# Side-chain chemistry at the interface between a minibinder and an anti-sigma factor antagonist

A surface that mixes hydrocarbon with charge poses a chemical problem: a binder must cover the nonpolar groups without stripping water from charged ones and leaving them unpaired. The site considered here, on an anti-sigma factor antagonist from Streptomycetaceae, is such a surface, with leucine, valine and methionine lying near arginine and aspartate. The binder has 70 residues and meets it mainly through helices 1 and 3.

Target sequence: MTTLPPPALRITVTRGARELTVDVAGDLDYDTVDHLVETVSEQLARHPEVRGVRLDFAELSWIDSVGLSALLMIHRRTRAVGGVLYLENRPALLERLLRQTGTLGHLTARPGRDEGATGANVT

Starting binder sequence: SNYSMYAFIVDEVEDNVEELAKLKTREEVKEWIKKAIEKYKKEYGPNPSISEGRVILFALGVVKWVLRMQ

The predicted pose of the binder on its target:
Amino acid sequence: MTTLPPPALRITVTRGARELTVDVAGDLDYDTVDHLVETVSEQLARHPEVRGVRLDFAELSWIDSVGLSALLMIHRRTRAVGGVLYLENRPALLERLLRQTGTLGHLTARPGRDEGATGANVT
Amino acid sequence: SNYSMYAFIVDEVEDNVEELAKLKTREEVKEWIKKAIEKYKKEYGPNPSISEGRVILFALGVVKWVLRMQ
Repeated sequence: MTTLPPPALRITVTRGARELTVDVAGDLDYDTVDHLVETVSEQLARHPEVRGVRLDFAELSWIDSVGLSALLMIHRRTRAVGGVLYLENRPALLERLLRQTGTLGHLTARPGRDEGATGANVT
Repeated sequence: SNYSMYAFIVDEVEDNVEELAKLKTREEVKEWIKKAIEKYKKEYGPNPSISEGRVILFALGVVKWVLRMQ
């Protein structure tokens, strides 16, 4: 009797009224990132009412630098349609990667904050 | 600013896929990446907590991945 091994990356999508929740289980690396990026991108295209994308990493086992690039691309694409990205239940290995690369603030920034507004003409 | 050099590099790669696809060697890609890092530093300032050597290695992987998707 032959059993198949589970996929290295397992993705579960749950939609609420204006939110997309994506459970990211297993390994997020060079061999698996396409599945996540394509899944999120398709959901955003099919559901323009989405205003929040929640990536749930409670069952994330591994992430490398290509995995980080996928998160950065997802962030960019979520912002492009007016959405906000949330990185939930981050395990220690993900926390360390985000802090070492200085990307945590960028990936968790909230749109609509006026952070660069200049007062050059205020006098 | 929260705009990390890593984030900037991903954005630059995605914006310049056609240019990157014309480069013929890993050394040409590496030089393109170094120029992108200098562009970041001119616009946003250097960040001494970030290793540029690590960013270069990161970016080489991003380029390989993005060009594979073409």

All structures are computed, and each mutation's effect is inferred from how a prediction model rates the interface, not from measurement. Each mutant is made from, and compared with, the best design so far, called the baseline.

## The charged flanks and the nonpolar centre

S4A+E14Q+R68L alters three parts of the starting binder. Ser4, in the N-terminal loop, hydrogen-bonds to the backbone of target Thr101. Glu14, on helix 1, lies against target Met73 and pairs with Arg76 and Arg77, while Arg68, on helix 3, engages target Tyr30 and Asp34. The mutant ranks far lower, and the model cannot place it reliably. Removing charge partners on both flanks is a plausible cause, though the mutations cannot be judged separately.

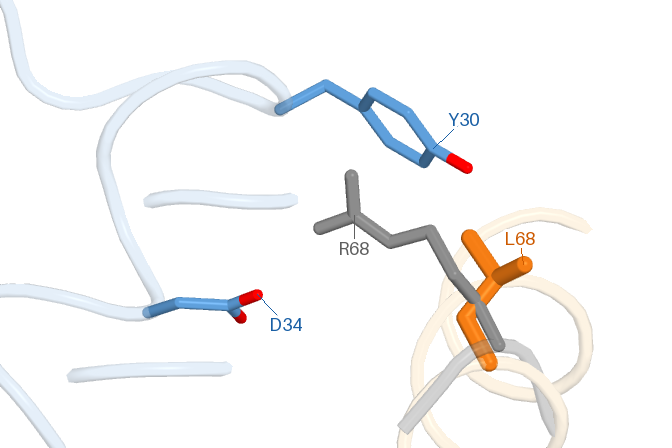
R68L, with the mutant overlaid on the baseline pose, shows the old side chain in gray, the new in orange, and target Tyr30 and Asp34 in blue. Each close-up shows one of several predicted models, with close polar atoms joined by dashes; the text goes by what most predictions agree on, which may be fewer bonds.

In N2H+R68K, binder Arg68 changes together with loop residue Asn2, which touches target Gly105 and His106. By the model, binding becomes less likely. His2 reaches only Gly105, and Lys68 keeps the salt bridge to target Asp34 but loses Tyr30. Positive charge alone may not replace arginine's broad, hydrogen-bonding guanidinium group.

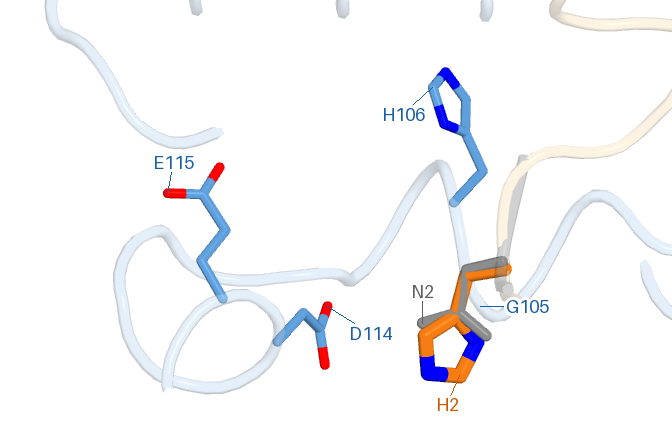
N2H is shown with target Gly105, His106, Asp114 and Glu115.

A7E+F58W replaces Ala7 of helix 1, which rests against target His106, and Phe58 of helix 3, which covers target Ser65, Leu68 and Ser69. This pair ranks far below the baseline and yields no dependable arrangement of the complex. Both side chains grow, so crowding is a possible explanation, as is partial burial of the new carboxylate.

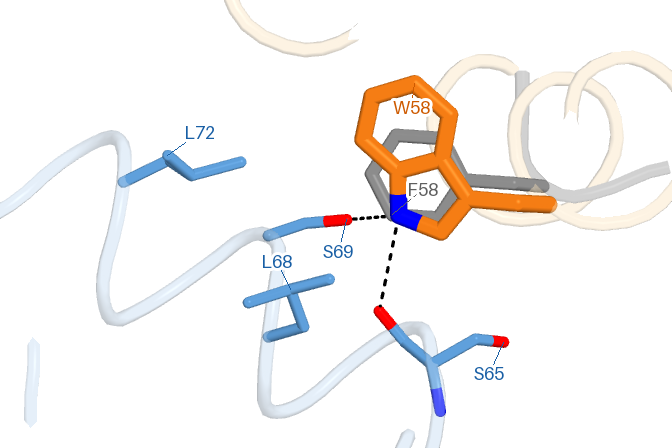
F58W appears beside target Ser65, Leu68, Ser69 and Leu72.

## The periphery and the aromatic contacts

K34E+I50V involves binder Lys34, on helix 2 and without a lasting target contact, and Ile50, a loop residue that grazes target Gln100 and Thr101. The mutant ranks higher and becomes the baseline. Neither new residue holds a contact with the target. Elsewhere, binder Trp65 gains target Tyr30, binder Asn2 loses target His106, and a backbone hydrogen bond between binder Asp11 and target Arg76 disappears. These shifts do not explain the gain.

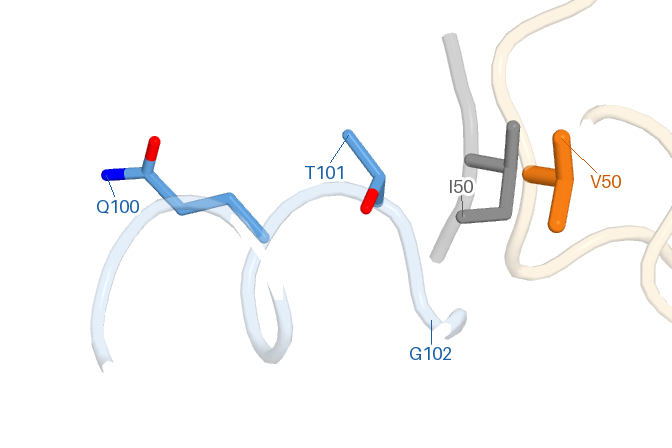
I50V is drawn with target Gln100, Thr101 and Gly102.

On helix 1, Y6W+E14D enlarges Tyr6, which touches target Thr101, and shortens Glu14, the partner of target Met73, Arg76 and Arg77. The model finds this mutant far less likely to bind and gives it no trustworthy position. Aspartate may be too short to reach the arginines, or the indole may not fit where tyrosine does.

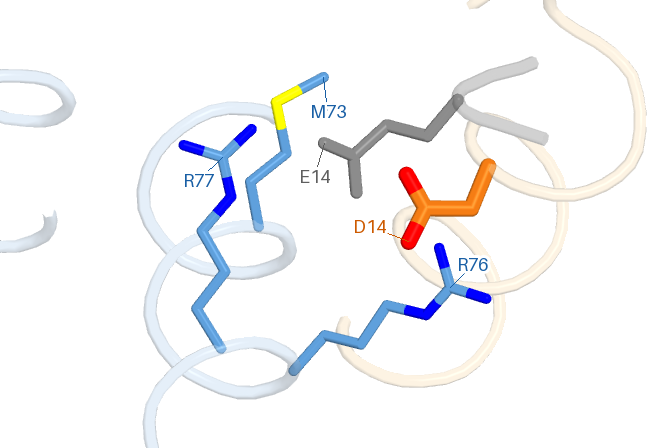
E14D, superimposed on the baseline pose, is shown with target Met73, Arg76 and Arg77.

Y6L+F58N removes the rings of binder Tyr6, next to target Thr101, and binder Phe58, over target Ser65, Leu68 and Ser69. The result ranks lower. Leu6 now meets target Leu68, Leu72 and Thr103, whereas Asn58 retains only Ser65. A small polar amide probably covers this patch poorly, and the new leucine contacts appear not to compensate.

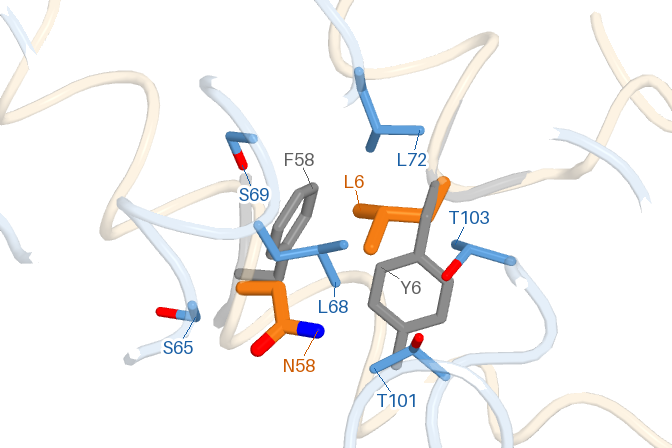
Y6L and F58N are displayed among target Ser65, Leu68, Ser69, Leu72, Thr101 and Thr103.

## The surfaces around target Asp34 and Arg76

In I9M+R54A+W65K, binder Ile9 (helix 1) and Arg54 (helix 3) have no persistent target partners. Trp65, on helix 3, spreads across target Tyr30, Val33, Val37, Val66, Ser69, Ala70 and Met73 and hydrogen-bonds to Asp34. Binding is more likely by the model, and all three mutations are carried forward.

Lys65 lies along target Tyr30 and Val33, hydrogen-bonds to the Tyr30 backbone and forms a salt bridge with Asp34, while binder Met69 gains target Val37. Met9 and Ala54 stay out of the interface. A slender chain may suit this spot better than a bulky ring, although the other mutations could contribute indirectly.

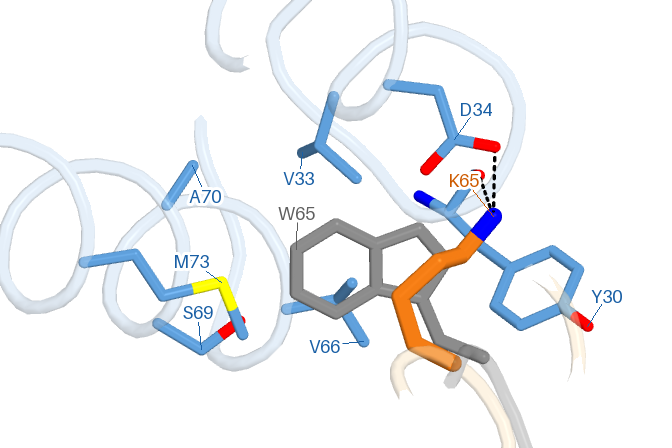
W65K is shown with target Tyr30, Val33, Asp34, Val66, Ser69, Ala70 and Met73.

D11Q+M69I changes Asp11 of helix 1, salt-bridged to target Arg76, and Met69 of helix 3, which touches target Asp34 and Val37. The ranking is essentially unchanged, so the baseline stands. Gln11 still lies against Arg76, and Ile69 makes no lasting contact. The lost salt bridge seems dispensable, perhaps because binder Glu14 and Asp15 also pair with that arginine.

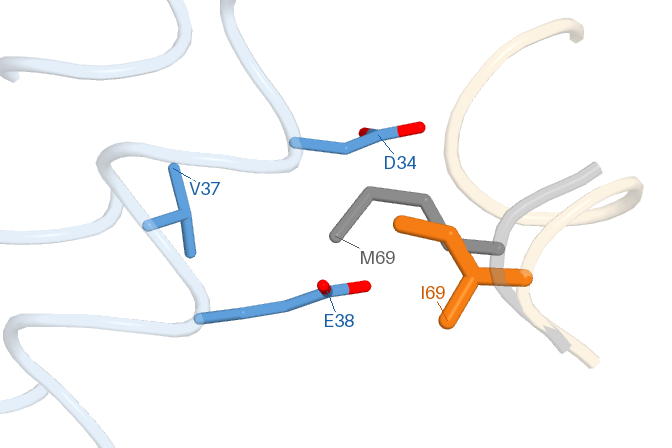
M69I appears with target Asp34, Val37 and Glu38.

D11H+Y44I+M69F replaces the same partners of target Arg76, Asp34 and Val37, along with Tyr44, a helix 2 residue outside the interface. This mutant is about as likely to bind as the baseline, by the model, and is not retained. His11 leans on Arg76, while Ile44 and Phe69 find no stable partner. The result again suggests that binder position 11 need not be acidic.

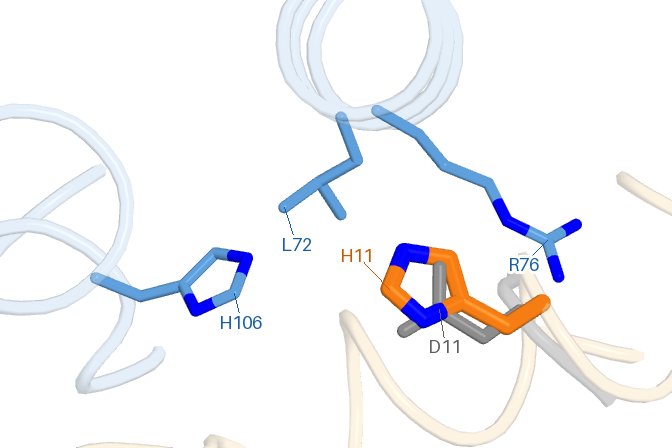
D11H is drawn near target Leu72, Arg76 and His106.

## Helix 1 and the N-terminal loop

S4H+V10D+E14Y alters binder Ser4, which contacts target Thr101 and Thr103, and binder Glu14, beside target Met73 and the arginines. Between them, Val10 of helix 1 nestles against target Ser69, Leu72 and Met73. The ranking falls steeply, and no reliable complex emerges. Burying aspartate against leucine and methionine is expected to be costly, and losing the glutamate's charge may compound the problem.

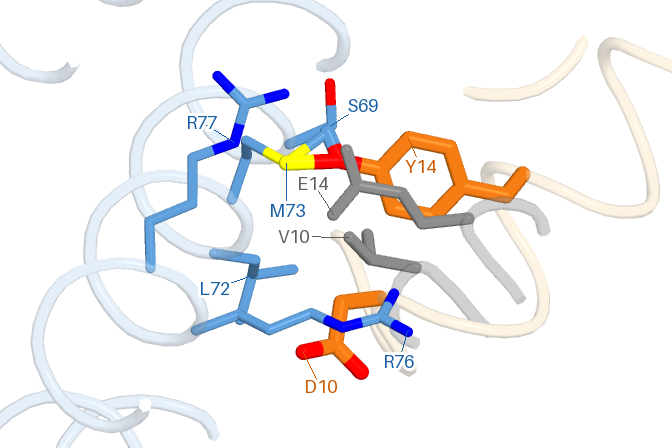
E14Y and V10D are shown with target Ser69, Leu72, Met73, Arg76 and Arg77.

Y3A+E43L trims loop residue Tyr3, which touches target His106 and Thr118, and replaces Glu43 of helix 2, which has no regular contact. The mutant ranks about level with the baseline, which is kept. Neither new residue engages the target, but binder Ser4 now meets His106. The tyrosine may contribute little, or its neighbour may partly stand in for it.

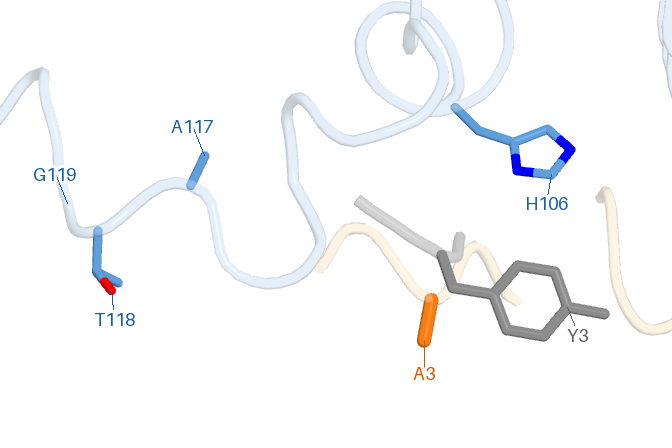
Y3A is pictured with target His106, Ala117, Thr118 and Gly119.

## Helix 3 and the acidic face of helix 1

L60M+M69N changes two helix 3 residues: Leu60, which has no sustained target contact, and Met69, beside target Asp34 and Val37. The model makes this mutant more likely to bind, and it becomes the baseline. Asn69 hydrogen-bonds to Asp34, while Met60 remains outside the interface. An amide plausibly suits the carboxylate better than the nonpolar residues tried here, but an effect of Met60 on the fold cannot be excluded.

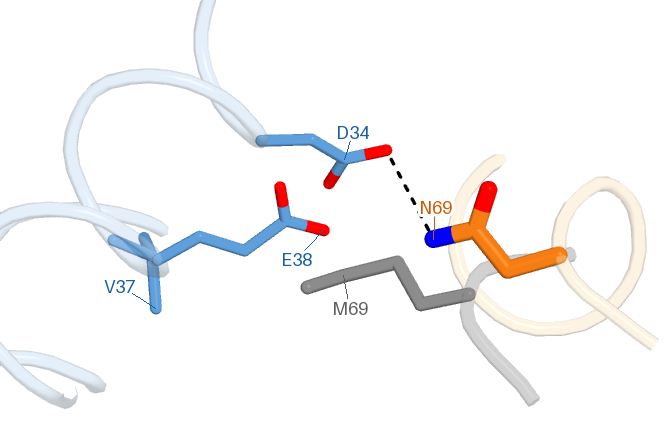
M69N is shown next to target Asp34, Val37 and Glu38.

Also on helix 3, V62A+R68L replaces Val62, which only brushes target Ser69 and Met73, and Arg68, which in this baseline rests on target Tyr30. It ranks lower. Ala62 skims Ser69 alone and Leu68 scarcely reaches Tyr30, although binder Ser4 and Glu14 add packing against target Gly102 and Arg76, respectively. As with R68K, poorer coverage of Tyr30 may be responsible, but neither mutant isolates it.

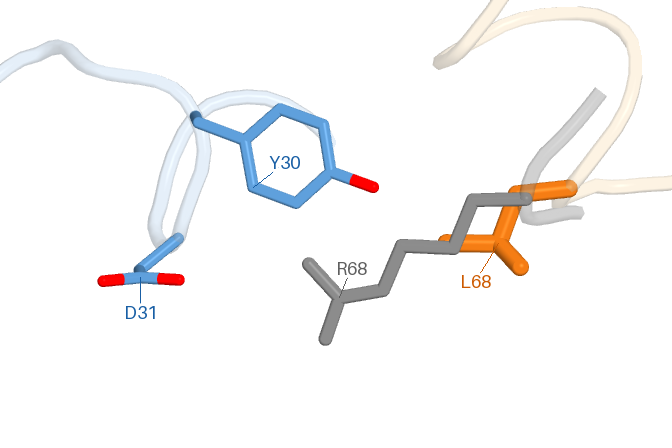
R68L appears alongside target Tyr30 and Asp31.

E14W+V62S+K65V spans both contacting helices. Binder Glu14 meets target Met73, Arg76 and Arg77, and binder Val62 lightly touches target Ser69 and Met73. Binder Lys65 lies over target Tyr30, Val33 and Val66 while pairing with Asp34. By the model, the mutant is much less likely to bind.

Trp14 touches Met73 and Arg77, Ser62 hydrogen-bonds to Ser69, Val65 keeps Tyr30 and Val33, and binder Phe58 gains target Leu72. These contacts apparently fail to offset the lost salt bridges, and valine's weak helix propensity may add to the cost.

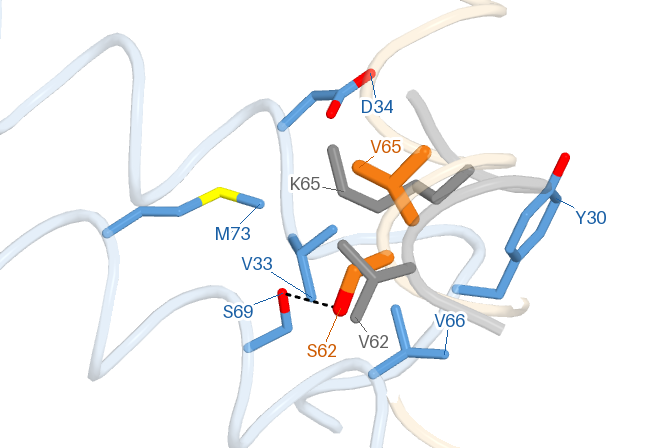
K65V and V62S are drawn with target Tyr30, Val33, Asp34, Val66, Ser69 and Met73.

D11I+K65R exchanges binder Asp11, paired with target Arg76, and binder Lys65, paired with target Asp34. A far lower ranking follows. Ile11 still touches Arg76, and Arg65 keeps the salt bridge and target Val33 but trades Tyr30 and Val66 for Met73. Binder Asn2 also loses target Gly105. Since glutamine and histidine are tolerated at position 11, lost charge is an unlikely sole cause; isoleucine's nonpolar, branched shape or arginine's bulk may matter more.

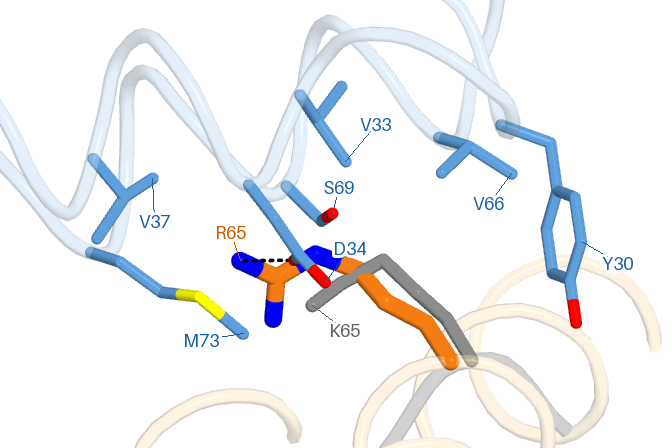
K65R is shown among target Tyr30, Val33, Asp34, Val66, Met73 and their neighbours.

D15E+K65W lengthens Asp15, a helix 1 partner of target Arg76, and restores tryptophan where binder Lys65 meets target Tyr30, Val33, Asp34 and Val66. The mutant ranks far beneath the baseline. Glu15 preserves its salt bridge, while Trp65 hydrogen-bonds to Asp34 and touches target Val33, Val37 and Met73, but not Tyr30 or Val66. Binder Tyr6 and Asp11 lose packing against target Thr103 and Arg76, respectively. Given the earlier gain with W65K, the large ring is the likelier cause.

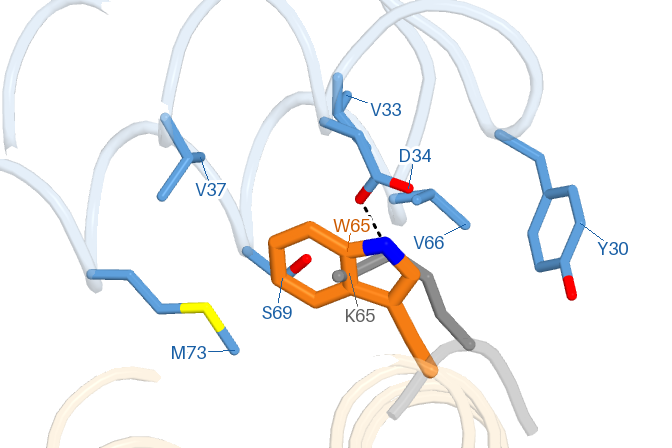
K65W is displayed with target residues including Tyr30, Val33, Asp34, Val37 and Met73.

K65L+N69M replaces the binder's polar partners of target Asp34: Asn69, and Lys65, which also covers target Tyr30, Val33 and Val66. The modelled likelihood of binding hardly moves, and the baseline is retained. Leu65 touches target Tyr30, Val33 and Met73, Met69 meets target Asp34 and Val37, and binder Tyr6 loses target Thr103. A salt bridge from position 65 thus appears optional, at least when suitably shaped nonpolar side chains occupy these positions.

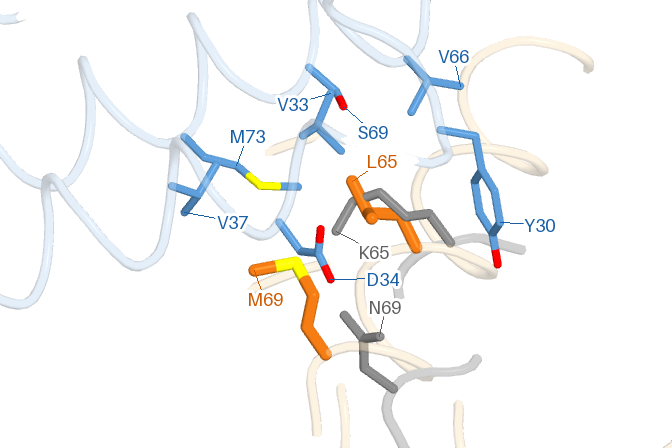
K65L and N69M are shown with target Tyr30, Val33, Asp34, Val37, Met73 and nearby residues.

## The interface as a whole

The best design overall is the baseline established by L60M+M69N. It carries I9M+K34E+I50V+R54A+L60M+W65K+M69N, ranks far higher than the starting binder, and has a confidently predicted interface.

Final binder sequence: SNYSMYAFMVDEVEDNVEELAKLKTREEVKEWIEKAIEKYKKEYGPNPSVSEGAVILFAMGVVKKVLRNQ

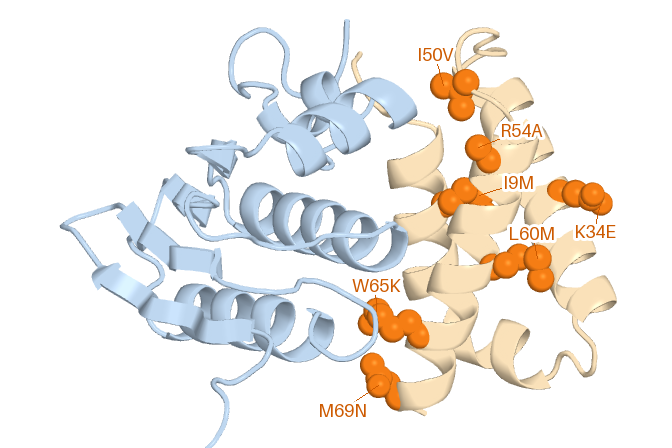
The whole final complex is shown with the target in pale blue, the binder in pale orange, and side chains that differ from the start as orange spheres.

Because every mutant combines mutations, preferences at single positions remain inferences. At the centre, the predictions favor nonpolar cover: binder Val10 against target Leu72 and Met73, and binder Phe58 over target Ser65, Leu68 and Ser69. Nearby, they favor keeping binder Tyr6 by target Thr101 and a small Ala7 by target His106. The target's Arg76 and Arg77 are met by an acidic face on helix 1, where Glu14 appears most important, Asp15 supplies further charge, and position 11 also accepts glutamine or histidine.

On the other flank, the predictions favor covering target Tyr30 with binder Arg68 and a lysine at position 65, with binder Asn69 hydrogen-bonding to target Asp34. Leucine at 65 with methionine at 69 serves about equally well. The changes to avoid, as judged by the model, are charge at binder positions 7 or 10, replacement of Glu14, Phe58 or Arg68, isoleucine at 11, and tryptophan, arginine or valine at 65.